Mutations in a minibinder against glutaredoxin

Target, glutaredoxin: MDYTPEAGSITMFSTSWCGYCRRLKSQLDAQGIGYTEINIEEVEGTAELVASLNGGNQTVPTVIFPDGTSATNPSAAEVRSRVAA

Starting minibinder: GPPPYSIEELLSNPGGGLSPREARRFFREQTRLLAEFAAAGDRRRLAIVQQNFRIFLDRLRAALQ

Structure prediction before any mutation:
Amino acid sequence: MDYTPEAGSITMFSTSWCGYCRRLKSQLDAQGIGYTEINIEEVEGTAELVASLNGGNQTVPTVIFPDGTSATNPSAAEVRSRVAA
Amino acid sequence: GPPPYSIEELLSNPGGGLSPREARRFFREQTRLLAEFAAAGDRRRLAIVQQNFRIFLDRLRAALQ
């Protein structure tokens, strides 16, 4: 499954209890930045995908940008910068 | 790579723009999750929360250099 988002948005891997995820979503909402949220505890294979992006750790939030690159627990400023590129 | 996070960014925005009071509450919540998952023996969820603390501390240490 290809999780690369459309231009102008990101894909965010999360869990329902992830405080960093909740804070990032709140800031992205405030900035009007679109995201598709994928819960790694609900979508099969995604916890393993996130681990592959993070050196073996299922760390959330993990974000995929439109150019196919990813970031582990990025700031909202980093997301804004890289989504606009 | 991109430059390290600034101290101001780390303290006010570990995923959102937080006042000092909000940041303290946020990190108390993360500590509570660590205790909960450790007590439950939930090693998968514990590792996720621990990794976020480690990333934050690594960024803080780099910003203080």

The structures here are computed, and every effect on binding is a prediction drawn from them, not a measurement.

1. The binder mutation R45M replaces an arginine in helix 3 that lies against target W17 and forms a salt bridge with target E41. Predicted binding is greatly reduced, and the starting design remains the current lead. The mutant cannot be placed reliably on the target. Methionine offers a long nonpolar chain but no charge, so the missing salt bridge is a likely cause.

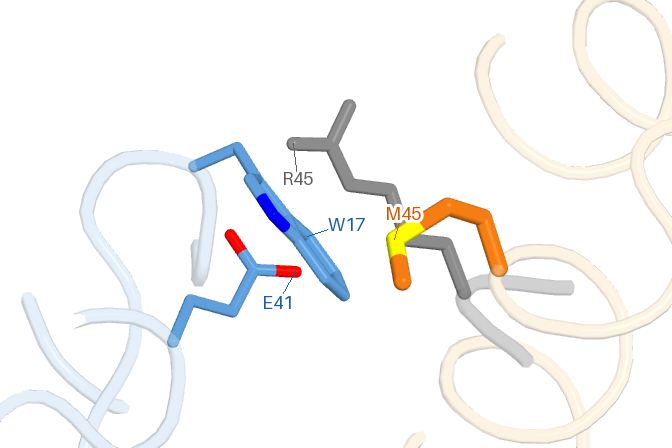
R45M is overlaid on the earlier pose, with the old side chain in gray, the new one in orange and target W17 and E41 in blue. In every panel, a dashed line is a polar contact in that particular model; the text counts only contacts that most of the models share.

2. F26A removes a ring from helix 2 that covers target G19, Y20 and R23. The mutant scores below the current lead. A26 reaches only R23, and the binder shifts: its Q30 meets target Y20, while its Y5 and R44 lose their packing against target S75 and Q58. A methyl group is probably too small to cover this patch.

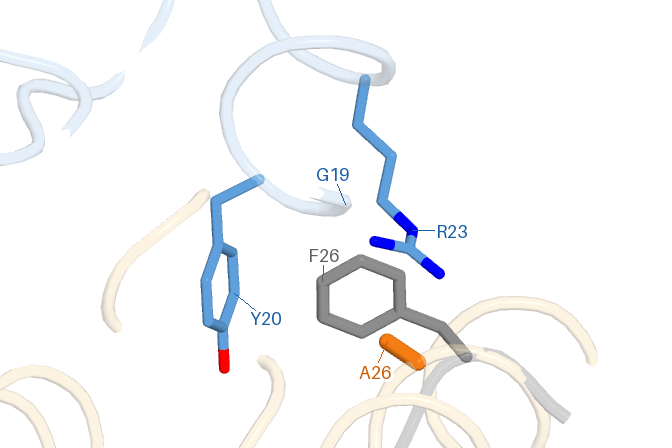
F26A is shown beside target G19, Y20 and R23.

3. I55Y enlarges a helix 3 residue that only grazes target T59 and T72. Computed binding goes down sharply, and no dependable bound arrangement emerges. There may be too little room for a tyrosine ring, although the faint original contacts do not establish a cause.

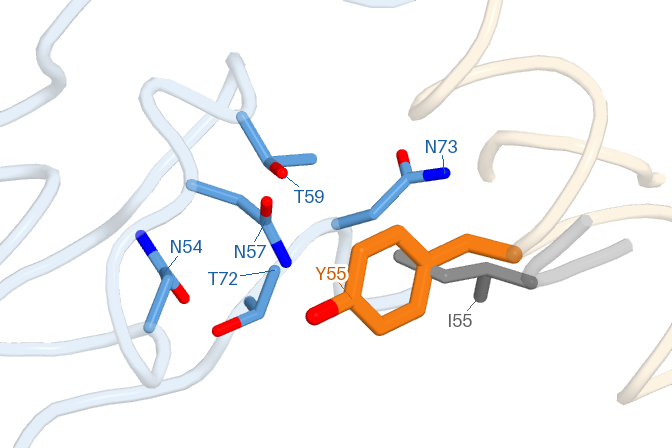
I55Y appears with target N57, T59, T72 and N73.

4. P3E/F26L/R44S/N52Q alters the binder's opening loop and helices 2 and 3. P3 has no lasting target contact, F26 covers target G19, Y20 and R23, and R44 packs against and hydrogen bonds to target Q58. N52 rests on target Y20 and hydrogen bonds to target N73 and the V60 backbone. Predicted binding is essentially unchanged, and the mutations are not kept. E3 stays free, L26 retains G19 and Y20, S44 brushes Q58, and Q52 retains Y20 and V60. In the shifted pose, binder E22 pairs with target R23, but binder R25 approaches the like charge of target R22. Gains and losses may cancel.

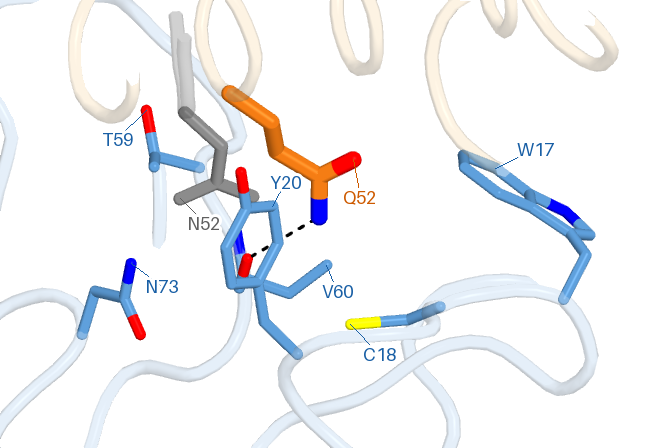
N52Q is drawn among target W17, Y20, V60 and N73.

5. R45S puts a small hydroxyl side chain in place of the arginine that spans target W17 and E41. This is a much poorer predicted binder than the current lead, with no well-defined pose. Serine can hydrogen bond, but presumably lacks both the length to cover the tryptophan and the charge to pair with the glutamate.

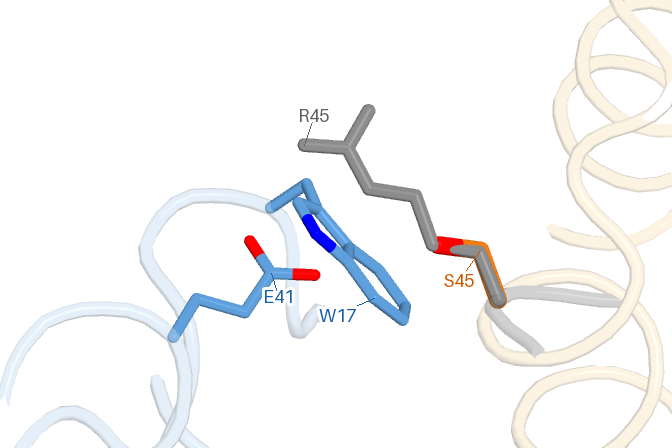
R45S is superimposed on the earlier pose near target W17 and E41.

6. R45N offers an amide at the same contact with target W17 and E41. The mutant scores far below the current lead, and its placement is uncertain. Nonpolar and neutral polar replacements fare alike, which suggests that the site favors arginine's combination of reach and positive charge.

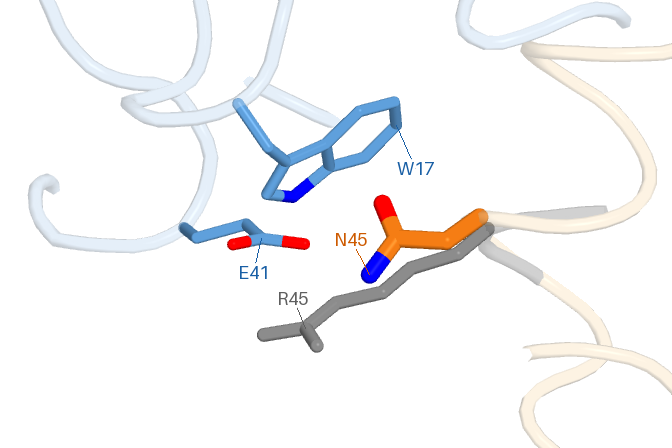
R45N is laid onto the earlier pose beside target W17 and E41.

7. I48Y changes a helix 3 isoleucine nestled against target W17 and Q58. By the model, the mutant is far less likely to bind. It finds no convincing pose, so its contacts cannot be read. A long, rigid ring plausibly crowds a space that suits the compact isoleucine.

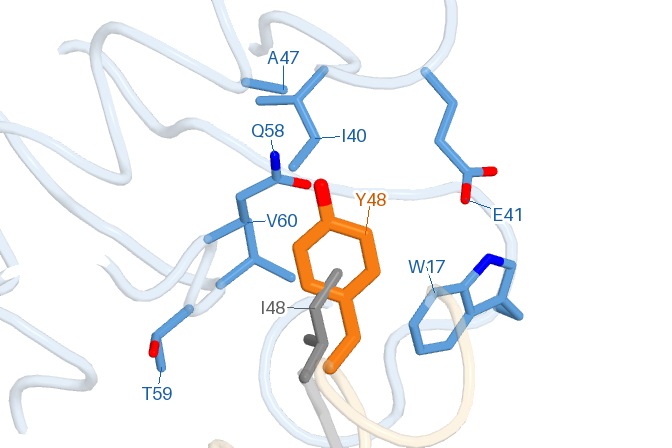
I48Y is overlaid on the earlier pose among target W17, I40, E41 and Q58.

8. G17D adds a carboxylate to a binder loop where glycine lightly touches target Q27. Predicted binding is improved, and the mutant becomes the current lead. D17 forms a salt bridge with target R23 and also hydrogen bonds to it through its own backbone. The pose adjusts, bringing binder F56 onto target Y20, while binder Y5 and F26 give up packing against target S75 and R23. Pairing an acid with the arginine is the likely benefit.

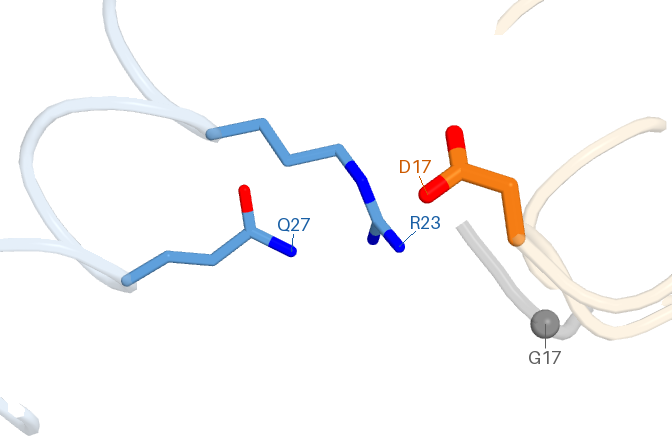
G17D is shown with target R23 and Q27, the old binder laid onto the new pose.

9. L33Q exchanges a helix 2 leucine, in marginal contact with target W17, for glutamine. Computed binding goes up, so the current lead now carries G17D/L33Q. Q33 hydrogen bonds to the backbone of W17, which a leucine side chain cannot do, and this probably helps. The binder also moves: its Y5 gains contacts with target P74 and S75, its D17 loses the backbone bond to target R23, and its F56 eases off target Y20.

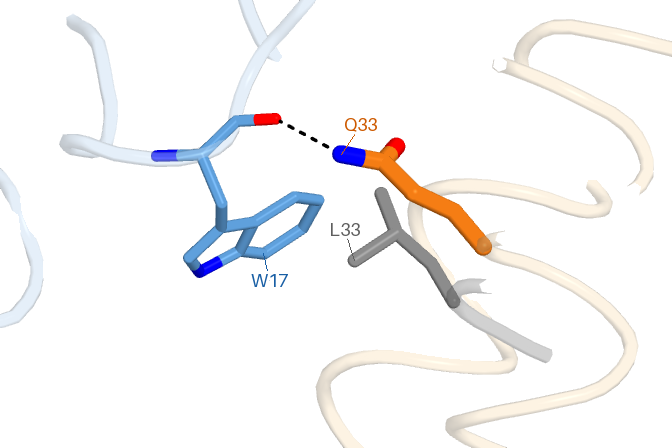
L33Q is seen next to target W17.

10. Y5D/V49A/N52Y/F56V changes the opening loop and helix 3. Y5 lies along target P74, S75 and E78, hydrogen bonding to E78 and the S75 backbone. V49 touches target W17, N52 engages target Y20, V60 and N73, and F56 skims Y20. The mutant scores far below the current lead. D5 and V56 make no lasting contact, A49 still meets W17, and Y52 packs against Y20 without the asparagine's hydrogen bonds. Binder E9 also leaves target S75 as the pose shifts. The losses at positions 5 and 52 are plausible causes, but cannot be separated here.

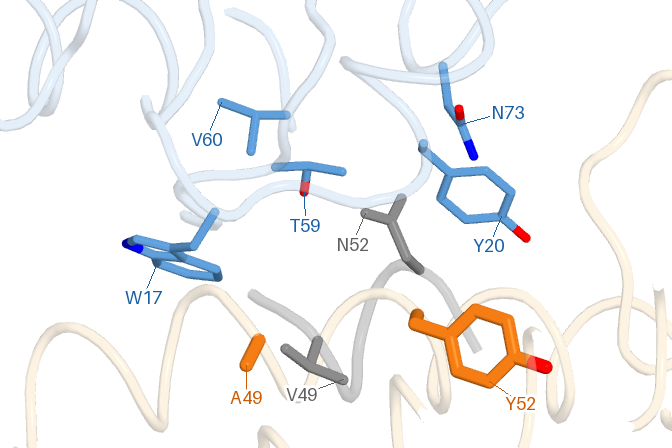
N52Y and V49A appear with target W17, Y20, T59, V60 and N73.

11. Q30N shortens a helix 2 amide that leans on target Y20. Predicted binding is strongly reduced. N30 keeps that packing and adds a hydrogen bond to Y20, and binder D17 gains bonds to target R23 and Q27. Binder Y5, however, loses its hold on target P74 and S75. This trade of contacts does not readily explain so large a drop.

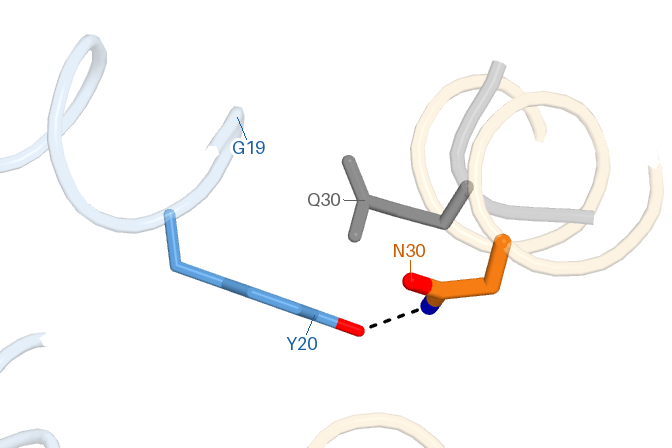
Q30N is drawn beside target G19 and Y20.

12. Y5L replaces the loop tyrosine that packs and hydrogen bonds along target P74, S75 and E78. The result is a much poorer predicted binder. L5 makes no stable contact, and in the altered pose binder E9 leaves target S75 and binder Q30 leaves target Y20. The tyrosine's ring and hydroxyl appear to help position the current lead in a way that leucine cannot.

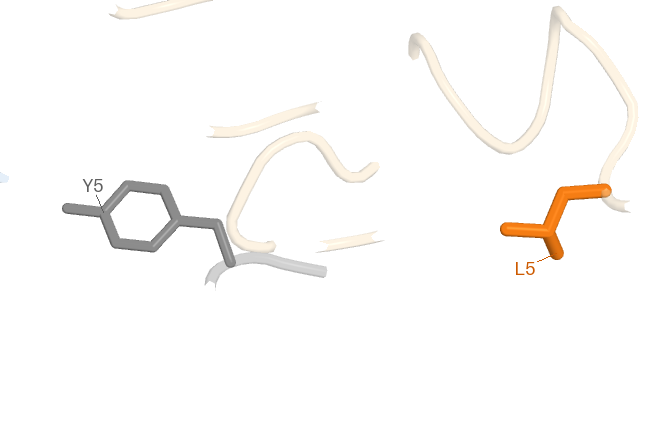
Y5L is shown with the old binder laid onto the new pose and no target residue near enough to draw.

13. F26L/Q30N/V49A/N52Q alters helices 2 and 3. F26 covers target G19, Y20 and R23, Q30 touches Y20, V49 touches target W17, and N52 engages target Y20, V60 and N73. The mutant scores above the current lead and takes its place, with all four mutations carried forward. L26 covers G19 and Y20, N30 packs against and hydrogen bonds to Y20, A49 just reaches W17, and Q52 keeps Y20 and the V60 backbone bond. The pose shifts, with binder D17 gaining bonds to target R23 and Q27 as binder Y5 releases target P74 and S75. Q30N alone makes a similar trade and fares far worse, so its effect evidently depends on the accompanying changes. The side chains may fit around Y20 better as a set, but no single mutation can take the credit.

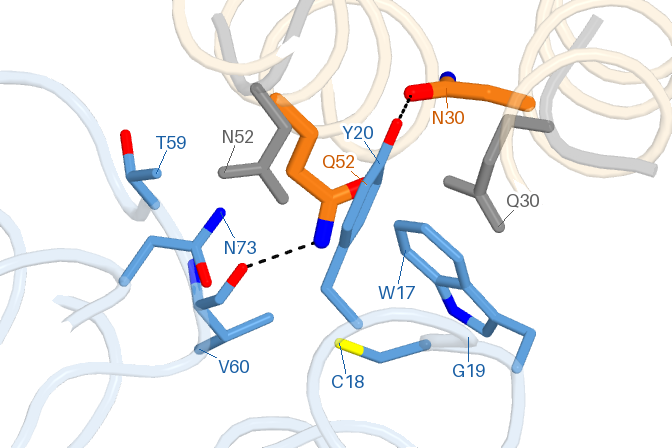
N52Q and Q30N are shown among target W17, G19, Y20, V60 and N73.

14. A47N/Q51N/Q52T/F56A falls entirely within helix 3. Binder A47 has no regular partner, Q51 lies against target N57 and T59, and Q52 and F56 contact target Y20, with Q52 also bonding to the target V60 backbone. Computed binding goes down. N47 stays free, the other positions keep their contacts, and N51 adds a hydrogen bond to the target Q58 backbone. Farther away, binder D17 gains bonds to the backbone of target A76 and A77 but loses its salt bridge to target R23, and binder N30 loses its bond to Y20. These indirect losses may outweigh the gains.

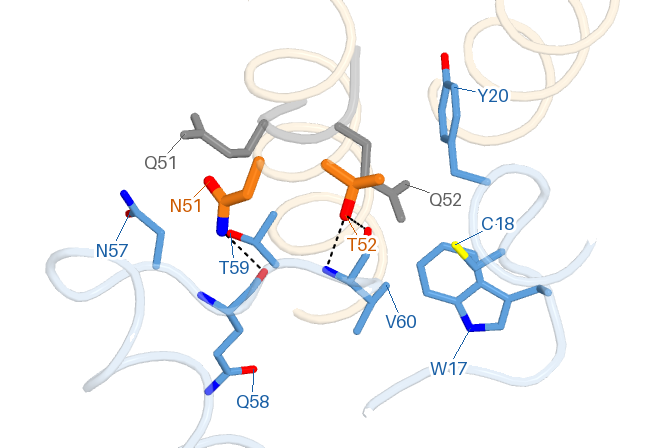
Q52T and Q51N appear with target Y20, N57, Q58, T59 and V60.

15. L26N/Q33M/F56L/R59S spans helices 2 and 3. L26 covers target G19 and Y20, Q33 packs against target W17 and bonds to its backbone, F56 meets Y20, and R59 bonds to the backbone of target T72 and N73. The model makes this mutant far less likely to bind. N26 retains only G19, M33 packs without the hydrogen bond, L56 scarcely reaches Y20, and S59 has no consistent partner. Binder N30 also loses Y20. Uncovering that tyrosine and giving up the backbone bonds probably both contribute.

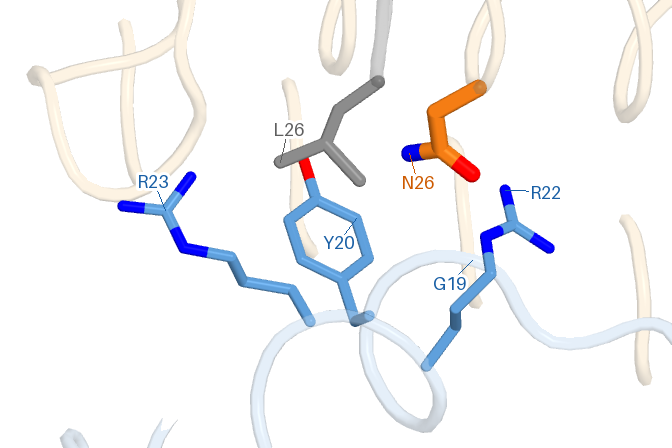
L26N is drawn near target G19, Y20, R22 and R23.

16. D17N/E22W/A47Q/I48M changes two acids and two helix 3 residues. D17 and E22 form salt bridges with target R23, and D17 also bonds to target Q27. Binder A47 is free, and I48 sits against target W17 and Q58. Predicted binding is greatly reduced. N17 keeps only its backbone bond to R23, W22 lies against that arginine, and Q47 remains free. M48 extends to target I40, while binder Q33 loses its packing against W17. Removing the charge partners of R23 is a likely cause, though crowding by methionine may contribute.

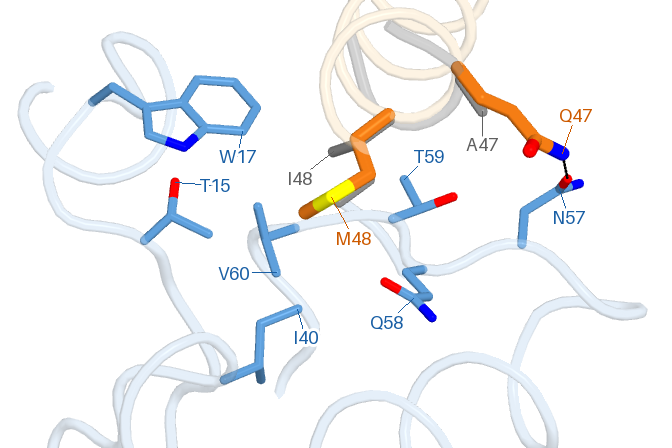
I48M and A47Q are shown with target W17, I40, N57 and Q58.

17. Q52M replaces the glutamine that rests on target Y20 and hydrogen bonds to the target V60 backbone. The mutant is a poorer predicted binder, and the current lead stands. M52 packs more widely, against target W17, C18, Y20 and V60, but makes no hydrogen bond. The added nonpolar contact apparently does not repay the loss of a polar partner for the backbone.

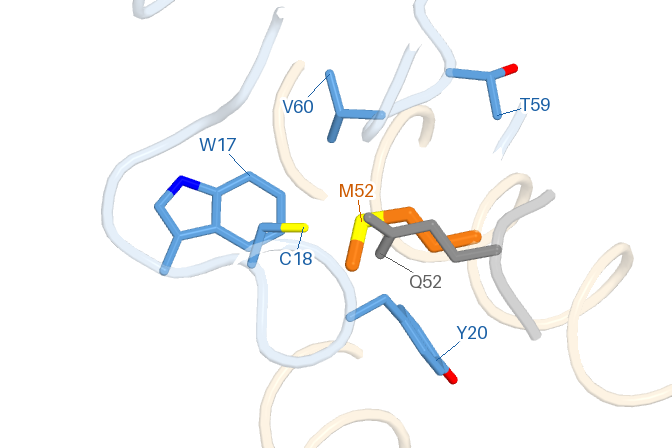
Q52M is seen among target W17, C18, Y20, T59 and V60.

The best design overall is mutant 13, which carries G17D/F26L/Q30N/L33Q/V49A/N52Q. It is a far better predicted binder than the starting design, and its interface is modeled with confidence.

Final minibinder: GPPPYSIEELLSNPGGDLSPREARRLFRENTRQLAEFAAAGDRRRLAIAQQQFRIFLDRLRAALQ

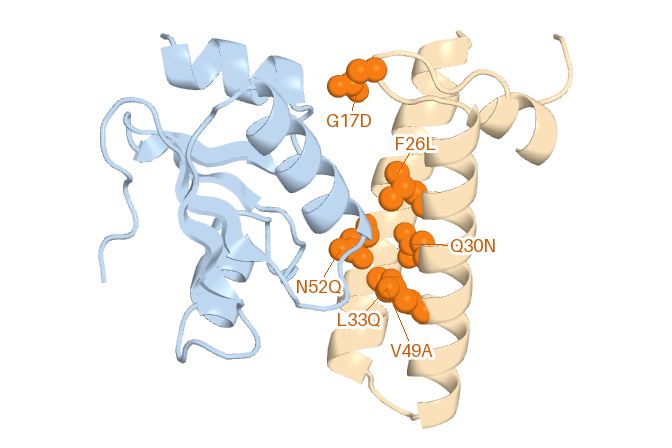
The whole final complex has the target in pale blue, the binder in pale orange and the side chains that differ from the start as orange spheres.

The predictions favor a binder that surrounds target W17 and Y20 and supplies polar partners nearby. Binder Q33, F37, R45 and I48 enclose W17. Position 45 is best served by arginine, which also pairs with target E41, position 48 by a compact aliphatic side chain, and position 33 by an amide that reaches the W17 backbone. Around Y20, the favored set is a sizable hydrophobic residue at binder position 26, phenylalanine at 56 and amides at 30 and 52, the latter bonding to the target V60 backbone. The shorter amide at 30 is favored only in combination with other changes.

Toward the edges, acids at binder positions 17 and 22 complement target R23, with the clearest evidence for D17. Binder E29 pairs with target R22, binder R44 and Q51 meet the target loop from N57 to T59, and binder R59 bonds to the backbone of target T72 and N73, although none of these is tested alone.

The predictions disfavor neutral replacements for binder R45, tyrosine at 48 or 55, alanine at 26 and methionine at 52. They also argue against replacing binder Y5 while it anchors the opening loop. Added contacts are an unreliable guide by themselves, since a local gain often comes with a loss elsewhere on the interface.